# Reading an antibody interface with a Burkholderia bacteriophage protein

Our starting design is an antibody Fv, with a heavy chain (HC) and a light chain (LC), lying across a largely helical surface of its target, a bacteriophage protein from Burkholderia. Every structure here, and every gain, loss or tie, is computed rather than measured.

Here is the target: MMDVKRSDFDGAVRKLLGAEAYESTVVLPQASIPAQCDAVARAMLLGELVSDDGEAIGIVRLIAQRLMRGVGAHGLISD

And here is the starting design: VH: QVQLVQSGAEVKKPGASVKVSCKASGYTLTGDHMHWVRQAPGQGLEWMGYIFLRGGITKYNEKFRGKATMTSDTSASTAYMELSSLRSDDTAVYYCAREDLFLPGEFYWGQGTTVTVSS VL: DIVMTQSPSTLSASVGDRVTITCKASQDIYMATAWYQQKPGKAPKLLISDADYLQSGVPSRFSGSGSGTEFTLTISSLQPDDFATYFCQQAFDTRWTFGQGTKLEIK

Predicted structure:
């Protein structure tokens, strides 16, 4: 089974939002994967992404769509 | 429900240009990447690029850089693709397609626009 | 770019047969694969998304499986209406790529 590594997900979010915005997502107690997906989605809708890296977008999209299907976090992301 | 309706078939001479439109209707809850895909007669599907409707941000398959120009009119919910310097090997059906960011299985395709380039 | 290699290119089968079409990705794309049916003169019709998620209105004889780099589309009992060309697609990278297609011919 091929899980998404947490570092790959974090790297994708950071790439898409930029370092400053990414750091905002981790300053609060326990940044959550759904909240980070929401941050990327909001930035995308507002035209605020700092990167158009297709695989980074793909990683975030994959996780967001799996969350919509109700797949557990262990089946999504590994440390 | 989302529908993608494309402009009608075009017959062009070599050297001309053509602009295909793709109008989206209905509502989505997420972002608006509009992809363009071509299919030459008897061939498979070939991704050409996308435009993000609300920002106008584009990404092209390098094969089509300089050939295709993708634009949008967000007030009309319409994407456009212009093909320049047409050649006979540009003869194909051109599709627009969307994928919803959050709703799994939300891939929507236009009906296709046939562009024929002949002398 | 992520290459999707589809096999076979042509498949001849009889009504009632179980058929399987395979698609291999050049890198890990997790479950980000879609399958389409296309009949002459028509736009591709989405059958399956996310490797195994059957689309509404698609007969249950169609199923998909796979993750990582290898994916399959299965028709459990072939019907006359299933004559068509089938394509796989990766949607992991926003630069979409498609398999070259499998023409399913009914004997």
């Amino acid at each position: 089974m091929m899980d998404v590594k947490r570092s790959d997900f974090d790297g994708a979010v950071r790439k898409l939002l930029g370092a400053e915005a990414y750091e905002s997502t981790v300053v609060l107690p326990q940044a959550s994967i759904p909240a980070q997906c929401d941050a990327v989605a909001r930035a995308m809708l507002l035209g605020e992404l700092v990167s158009d890296d297709g695989e980074a977008i793909g990683i975030v999209r994959l996780i967001a769509q799996r969350l919509m299907r109700g797949v557990g976090a262990h089946g999504l992301i590994s440390d | 429900q989302v529908q993608l309706v494309q402009s009608g078939a075009e017959v062009k001479k070599p050297g001309a240009s053509v602009k295909v439109s793709c109008k989206a209707s209905g509502y989505t809850l997420t972002g608006d990447h509009m992809h363009w895909v071509r299919q030459a007669p008897g061939q498979g599907l070939e991704w050409m690029g996308y435009i993000f409707l609300r920002g106008g941000i584009t990404k092209y398959n390098e094969k089509f850089r300089g050939k295709a120009t993708m634009t949008s009119d967000t007030s009309a919910s319409t994407a456009y693709m212009e093909l320049s310097s047409l050649r006979s090997d540009d003869t194909a059906v051109y599709y627009c397609a969307r994928e919803d960011l959050f709703l799994p299985g939300e891939f929507y395709w236009g009906q296709g626009t046939t562009v024929t380039v002949s002398s | 770019d992520i290459v999707m290699t589809q096999s076979p290119s042509t498949l001849s089968a009889s009504v009632g047969d179980r058929v399987t079409i395979t698609c291999k990705a050049s890198q890990d794309i997790y479950m980000a694969t879609a399958w389409y049916q296309q009949k002459p003169g028509k736009a591709p019709k989405l059958l399956i998304s996310d490797a195994d998620y059957l689309q509404s209105g698609v007969p249950s004889r169609f199923s998909g499986s796979g993750s990582g780099t290898e994916f399959t589309l299965t028709i459990s009992s072939l019907q006359p209406d299933d004559f068509a060309t089938y394509f796989c697609q990766q949607a992991f990278d926003t630069r979409w790529t498609f398999g070259q297609g499998t023409k399913l011919e009914i004997k």

Numbering runs sequentially along each chain and follows no antibody scheme.

Let's begin with HC CDR3. HC Leu101 and Phe102 cover a nonpolar patch made of target Ala41, Met44 and Ala64. The loop's backbone hydrogen-bonds to target Gln65, and HC Glu99 forms a salt bridge with target Arg61. From CDR2, HC Lys59 pairs with target Asp52.

In the other chain, LC CDR1 lies against the target's N-terminal segment, LC Asp50 pairs with target Arg69, and LC CDR3 rests on the helical stretch from target Gly54 to Ile59. Each round makes its substitutions on the running best and is judged against it.

## 1. HC F102K and P104L

For HC F102K with P104L, the model expects binding to fall. In the start, HC Phe102 covers target Ala41 and Ala64, while HC Pro104 rests against target Gln65, Met68 and Arg69. The variant cannot be placed reliably, so its contacts are unknown. A charged lysine seems a poor partner for alanines, but we cannot separate its effect from the leucine's. We keep the start.

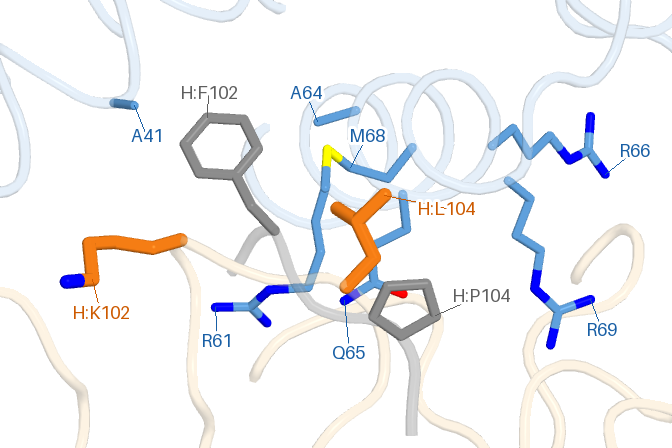
HC F102K and P104L are laid onto the earlier pose near target Ala41, Ala64, Gln65, Met68 and Arg69, with old side chains gray, new ones orange and target residues blue. Here and below, any dashes link polar atoms that lie close in one sampled model; the text goes by what most predictions agree on, which may be fewer bonds.

## 2. HC F102I

With HC F102I, predicted binding suffers. Again there is no trustworthy pose to compare with the phenylalanine's hold on target Ala41 and Ala64, but this time the substitution stands alone. Isoleucine is hydrophobic too, so greasiness apparently isn't enough; the reach and flat shape of the phenyl ring may matter. HC Phe102 stays.

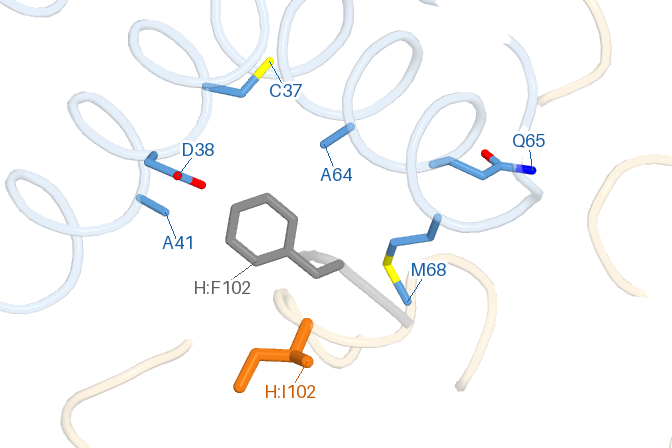
HC F102I is shown with target Ala41, Ala64, Gln65 and Met68.

## 3. HC G55T and I57K

Now HC G55T with I57K: computed binding improves over the running best. Neither original residue makes a lasting contact with the target. Afterward, HC Thr55 grazes target Met44, Leu45 and Gly47, and HC Lys57 lies against that same glycine. CDR2 seems to gain a foothold where a target helix gives way to a loop, though we can't say which substitution earns the credit. Both are carried forward.

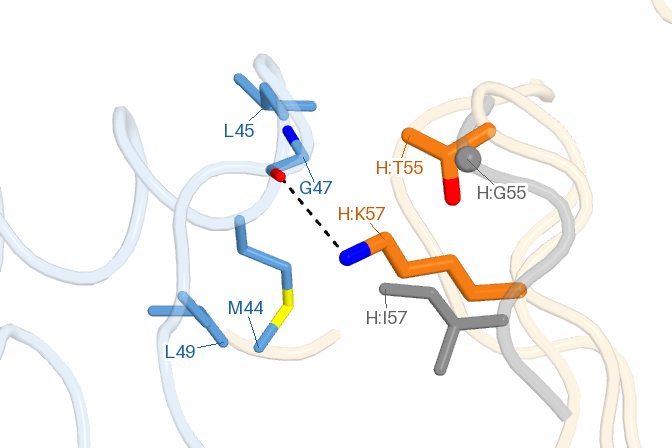
HC G55T and I57K are shown with target Met44, Leu45, Gly47 and Leu49.

## 4. LC F92T

LC F92T is predicted to make the antibody a far weaker binder. LC Phe92 lies across target Glu55, Gly58 and Ile59, whereas the threonine variant has no dependable placement. A glycine leaves a shallow hollow on a helix, which a sizeable nonpolar side chain can fill. Threonine is probably too short and too polar for that job, and we leave it behind.

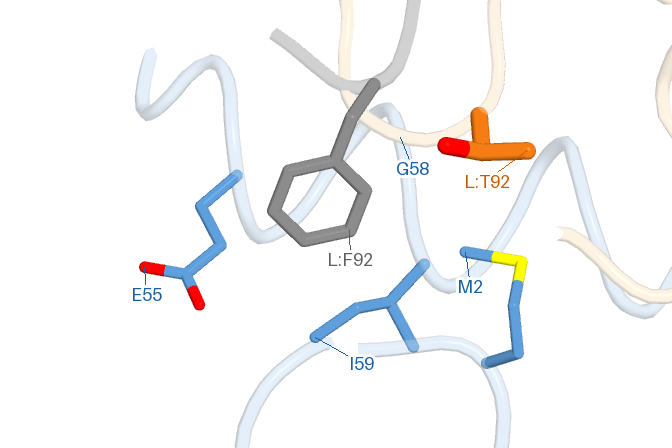
LC F92T is shown with target Met2, Glu55, Gly58 and Ile59.

## 5. HC P104N and F107W

For HC P104N with F107W, the model expects binding to drop. The proline meets target Gln65, Met68 and Arg69, but the asparagine only brushes Met68. HC residue 107 has no consistent target contact with either ring. Elsewhere, LC Asp50 gains a salt bridge to target Arg61, which doesn't rescue the pair. The cost could come from the asparagine or from the larger tryptophan disturbing the loop. Neither is kept.

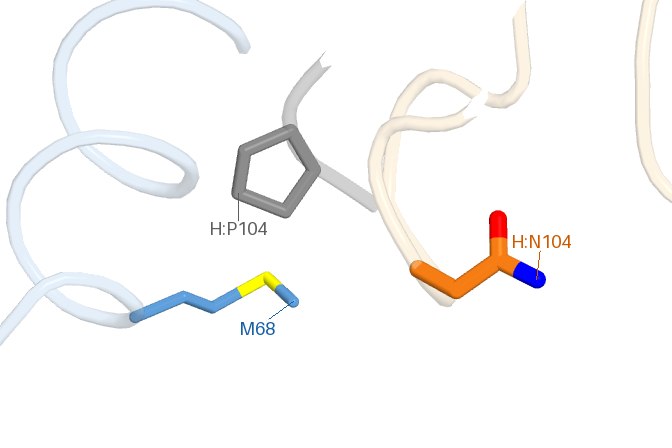
HC P104N is shown beside target Met68, with the old binder laid onto the new pose.

## 6. HC P104S

As for HC P104S, predicted binding is essentially unaffected. Serine also trades the proline's contacts for a light touch on target Met68. Around it, HC Phe102 picks up target Met44 and Arg61, HC Arg54 reaches target Leu46, and HC Phe52 loses target Leu45. These shifts may balance out. Proline itself therefore looks dispensable, which cautions us against blaming its loss for the previous round. The running best still keeps it.

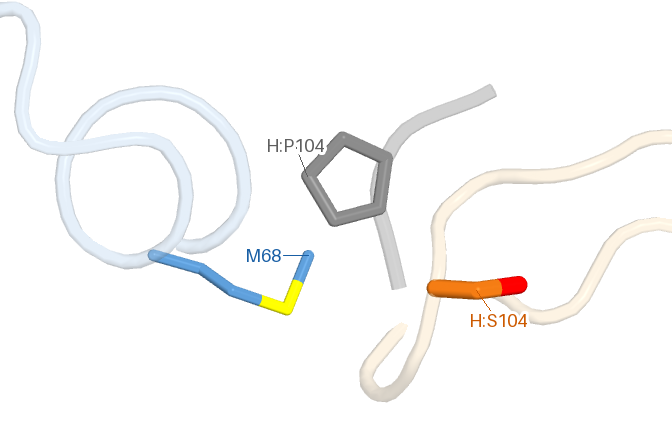
HC P104S is shown beside target Met68, with the old binder laid onto the new pose.

## 7. LC M31E

Next, LC M31E: modelled binding improves over the running best. The methionine leans on target Met2. The glutamate instead contacts target Met1 and Leu62 and forms a salt bridge with target Arg66, while HC Pro104 slips off target Gln65.

Notice that this target helix is rich in arginine. The new acid answers Arg66 much as the starting acids answer target Arg61 and Arg69, which plausibly explains the gain. We carry LC Glu31 forward.

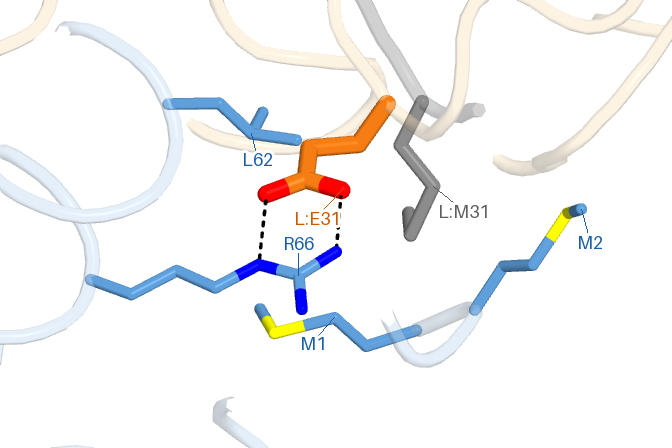
LC M31E is shown with target Met1, Met2, Leu62 and Arg66.

## 8. HC F102W and LC T94D

HC F102W with LC T94D leaves the antibody with weaker predicted binding. HC Phe102 contacts target Ala41 in the running best, and tryptophan adds target Leu45 and Met68. But LC Thr94 has a backbone-to-backbone hydrogen bond with target Gly54 and nestles against both Gly54 and Ile57; aspartate retains only the Ile57 contact.

The changes spread. HC Lys59 moves its hydrogen bond from the backbone of target Asp52 to that of Ser51, and HC Phe52 leaves target Met44. HC Glu99 gains a hydrogen bond to target Gln65, and LC Tyr30 reaches target Ile59. The new contacts apparently fail to repay the lost ones, though either substitution could be responsible. We keep neither.

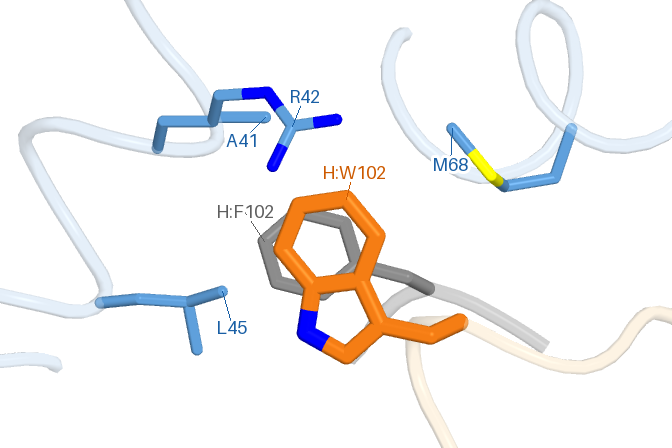
HC F102W is shown with target Ala41, Arg42, Leu45 and Met68.

## 9. LC Q27Y and F92V

For LC Q27Y with F92V, the model expects binding to fall sharply. LC Gln27 hydrogen-bonds to target Glu55, and LC Phe92 covers target Glu55, Gly58 and Ile59. With both replaced, the pose is too uncertain to read. Valine is short and branches near the backbone, like threonine, so it may have the same trouble reaching the helix. Replacing the glutamine could also contribute. The running best stands.

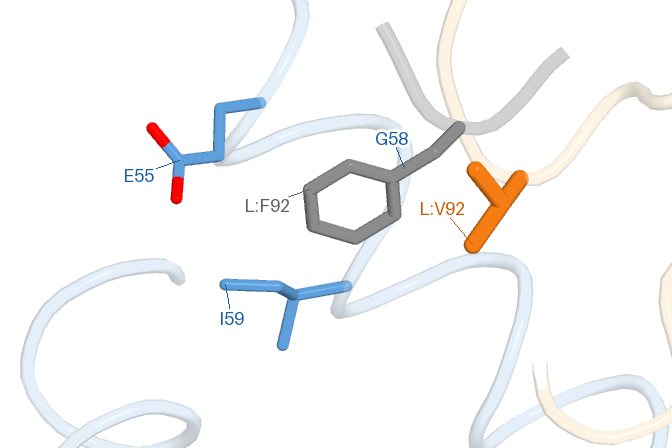
LC F92V is shown with target Glu55, Gly58 and Ile59.

## 10. LC T94Y

With LC T94Y, computed binding suffers. Tyrosine keeps target Ile57 and reaches target Met44, but gives up the threonine's contact and backbone hydrogen bond with target Gly54. HC Lys57 and Lys59 also lose their hydrogen bonds to the target backbone, although HC Phe102 gains target Leu45 and HC Pro104 regains target Gln65.

Both variants at LC position 94 lose the Gly54 bond. That suggests compact threonine lets the backbones approach each other, so we retain it.

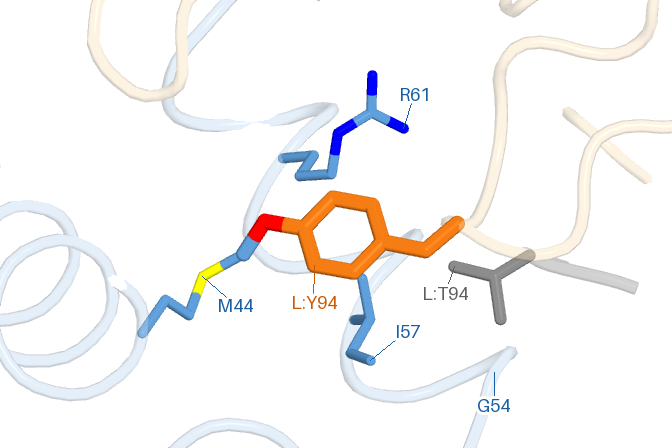
LC T94Y is shown with target Met44, Gly54, Ile57 and Arg61.

## 11. LC F92L

Now LC F92L: predicted binding improves over the running best. Leucine touches the same target residues as phenylalanine, Glu55, Gly58 and Ile59, so the local contacts alone don't explain the gain. Farther away, LC Tyr30 gains target Asp3, framework LC Ser67 hydrogen-bonds to the backbone of target Met2, and HC Pro104 recovers target Gln65. HC Lys57 loses its hydrogen bond to target Gly47.

Perhaps leucine fills the hollow while letting the LC settle more comfortably. It joins the running best.

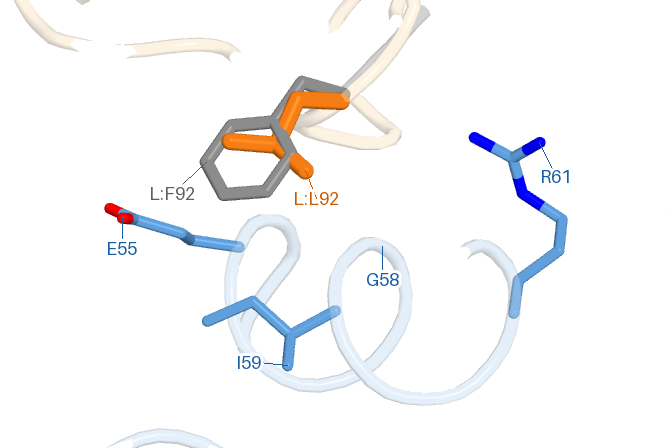
LC F92L is shown with target Glu55, Gly58, Ile59 and Arg61.

## 12. LC L92Y

LC L92Y makes the antibody a much weaker binder in the prediction. Tyrosine keeps target Glu55 and Ile59 but loses the leucine's contact with target Gly58. HC Lys57 also leaves target Gly47, and LC Tyr30 leaves target Asp3. Since phenylalanine is workable here, the ring alone is unlikely to explain so large a loss. The hydroxyl may make this side chain too long and polar to seat properly. Leucine stays.

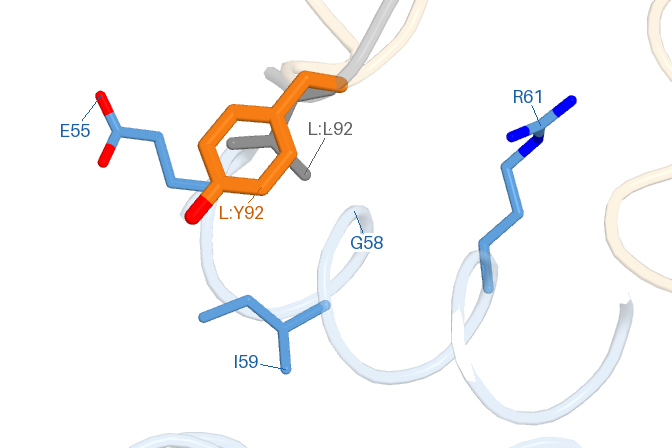
LC L92Y is shown with target Glu55, Gly58, Ile59 and Arg61.

## 13. HC L29T and H33Y

For HC L29T with H33Y, the model expects binding to hold about level. HC residue 29 has no persistent target contact before or after. HC His33 skims target Met44 and Ile57, whereas tyrosine makes fuller contact with Met44. Meanwhile, LC Leu92 loses target Glu55. The gain and loss may cancel, and neither substitution is carried forward.

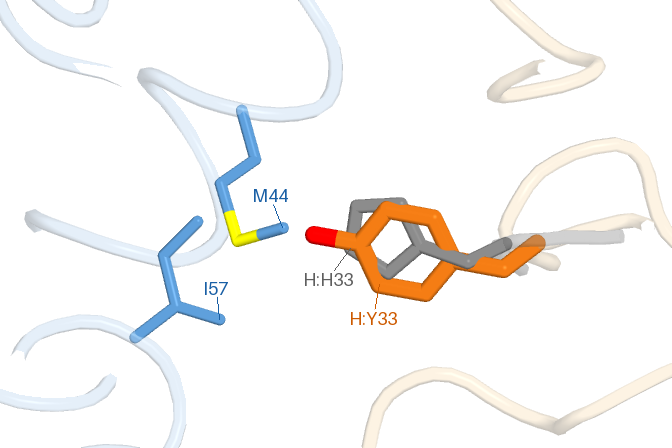
HC H33Y is shown with target Met44 and Ile57.

## 14. LC Y30L

In the case of LC Y30L, modelled binding suffers. Tyrosine spans target Met2, Asp3, Val4 and Leu62, while leucine reaches only Met2 and Leu62. LC Ser67 loses its hydrogen bond to target Met2, although HC Lys57 regains its bond to target Gly47. The broad aromatic side chain seems better suited to bridging the target's N-terminal segment and the neighbouring helix. We keep the tyrosine.

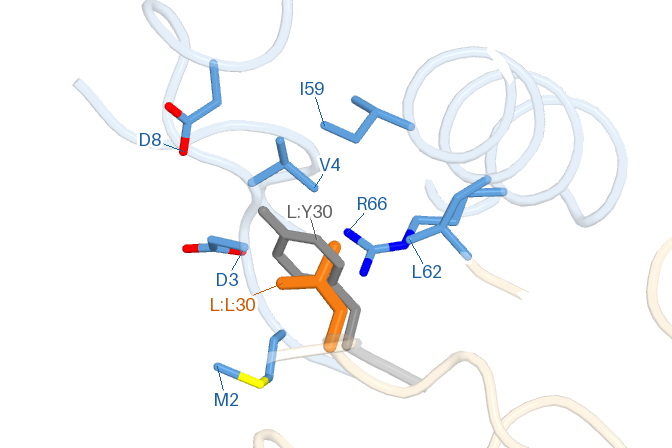
LC Y30L is shown with target residues including Met2, Asp3, Val4 and Leu62.

## 15. HC T58S

Now HC T58S: predicted binding holds roughly steady against the running best. Threonine only grazes target Asp52, and serine makes no lasting contact. Next door, HC Lys57 regains its hydrogen bond to the backbone of target Gly47. The threonine's methyl group seems to matter little, and the running best is unchanged.

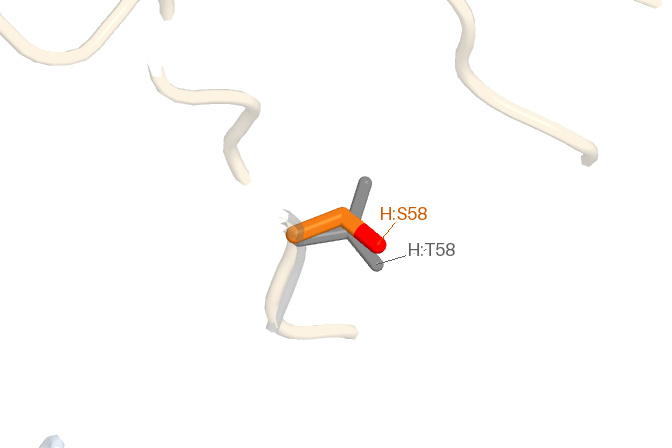
HC T58S is shown with no target residue close enough to be drawn.

## What this target wants

The best design overall comes from round 11. It carries HC G55T and I57K with LC M31E and F92L. Its predicted binding is far better than the start's, and its interface is modelled with confidence.

Here is its sequence: VH: QVQLVQSGAEVKKPGASVKVSCKASGYTLTGDHMHWVRQAPGQGLEWMGYIFLRTGKTKYNEKFRGKATMTSDTSASTAYMELSSLRSDDTAVYYCAREDLFLPGEFYWGQGTTVTVSS VL: DIVMTQSPSTLSASVGDRVTITCKASQDIYEATAWYQQKPGKAPKLLISDADYLQSGVPSRFSGSGSGTEFTLTISSLQPDDFATYFCQQALDTRWTFGQGTKLEIK

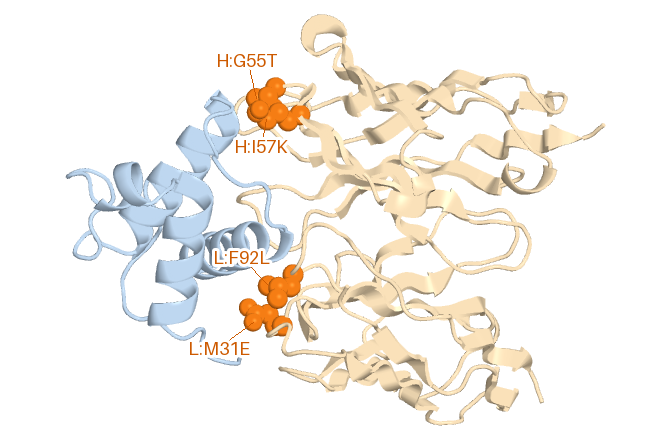
The whole final complex is shown with the target pale blue, the binder pale orange and the side chains that differ from the start as orange spheres.

So what do the predictions favor? First, matched charges: HC Glu99, LC Glu31 and LC Asp50 face target Arg61, Arg66 and Arg69, and HC Lys59 faces target Asp52.

Second, they favor side chains shaped to each nonpolar patch. That means leucine at LC 92 over target Gly58, phenylalanine at HC 102 beside HC Leu101 on target Ala41, and tyrosine at LC 30 along the target's N-terminus. HC Thr55 and Lys57, taken together, help near target Gly47.

Third, they favor keeping the backbone hydrogen bonds, from LC Thr94 to target Gly54 and, as far as the best model suggests, from HC CDR3 to target Gln65.

The predictions tolerate serine at HC 58 or 104. They argue against threonine, tyrosine and possibly valine at LC 92, against isoleucine at HC 102 or leucine at LC 30, and against bulk at LC 94 that gains a new contact at the expense of the backbone pairing.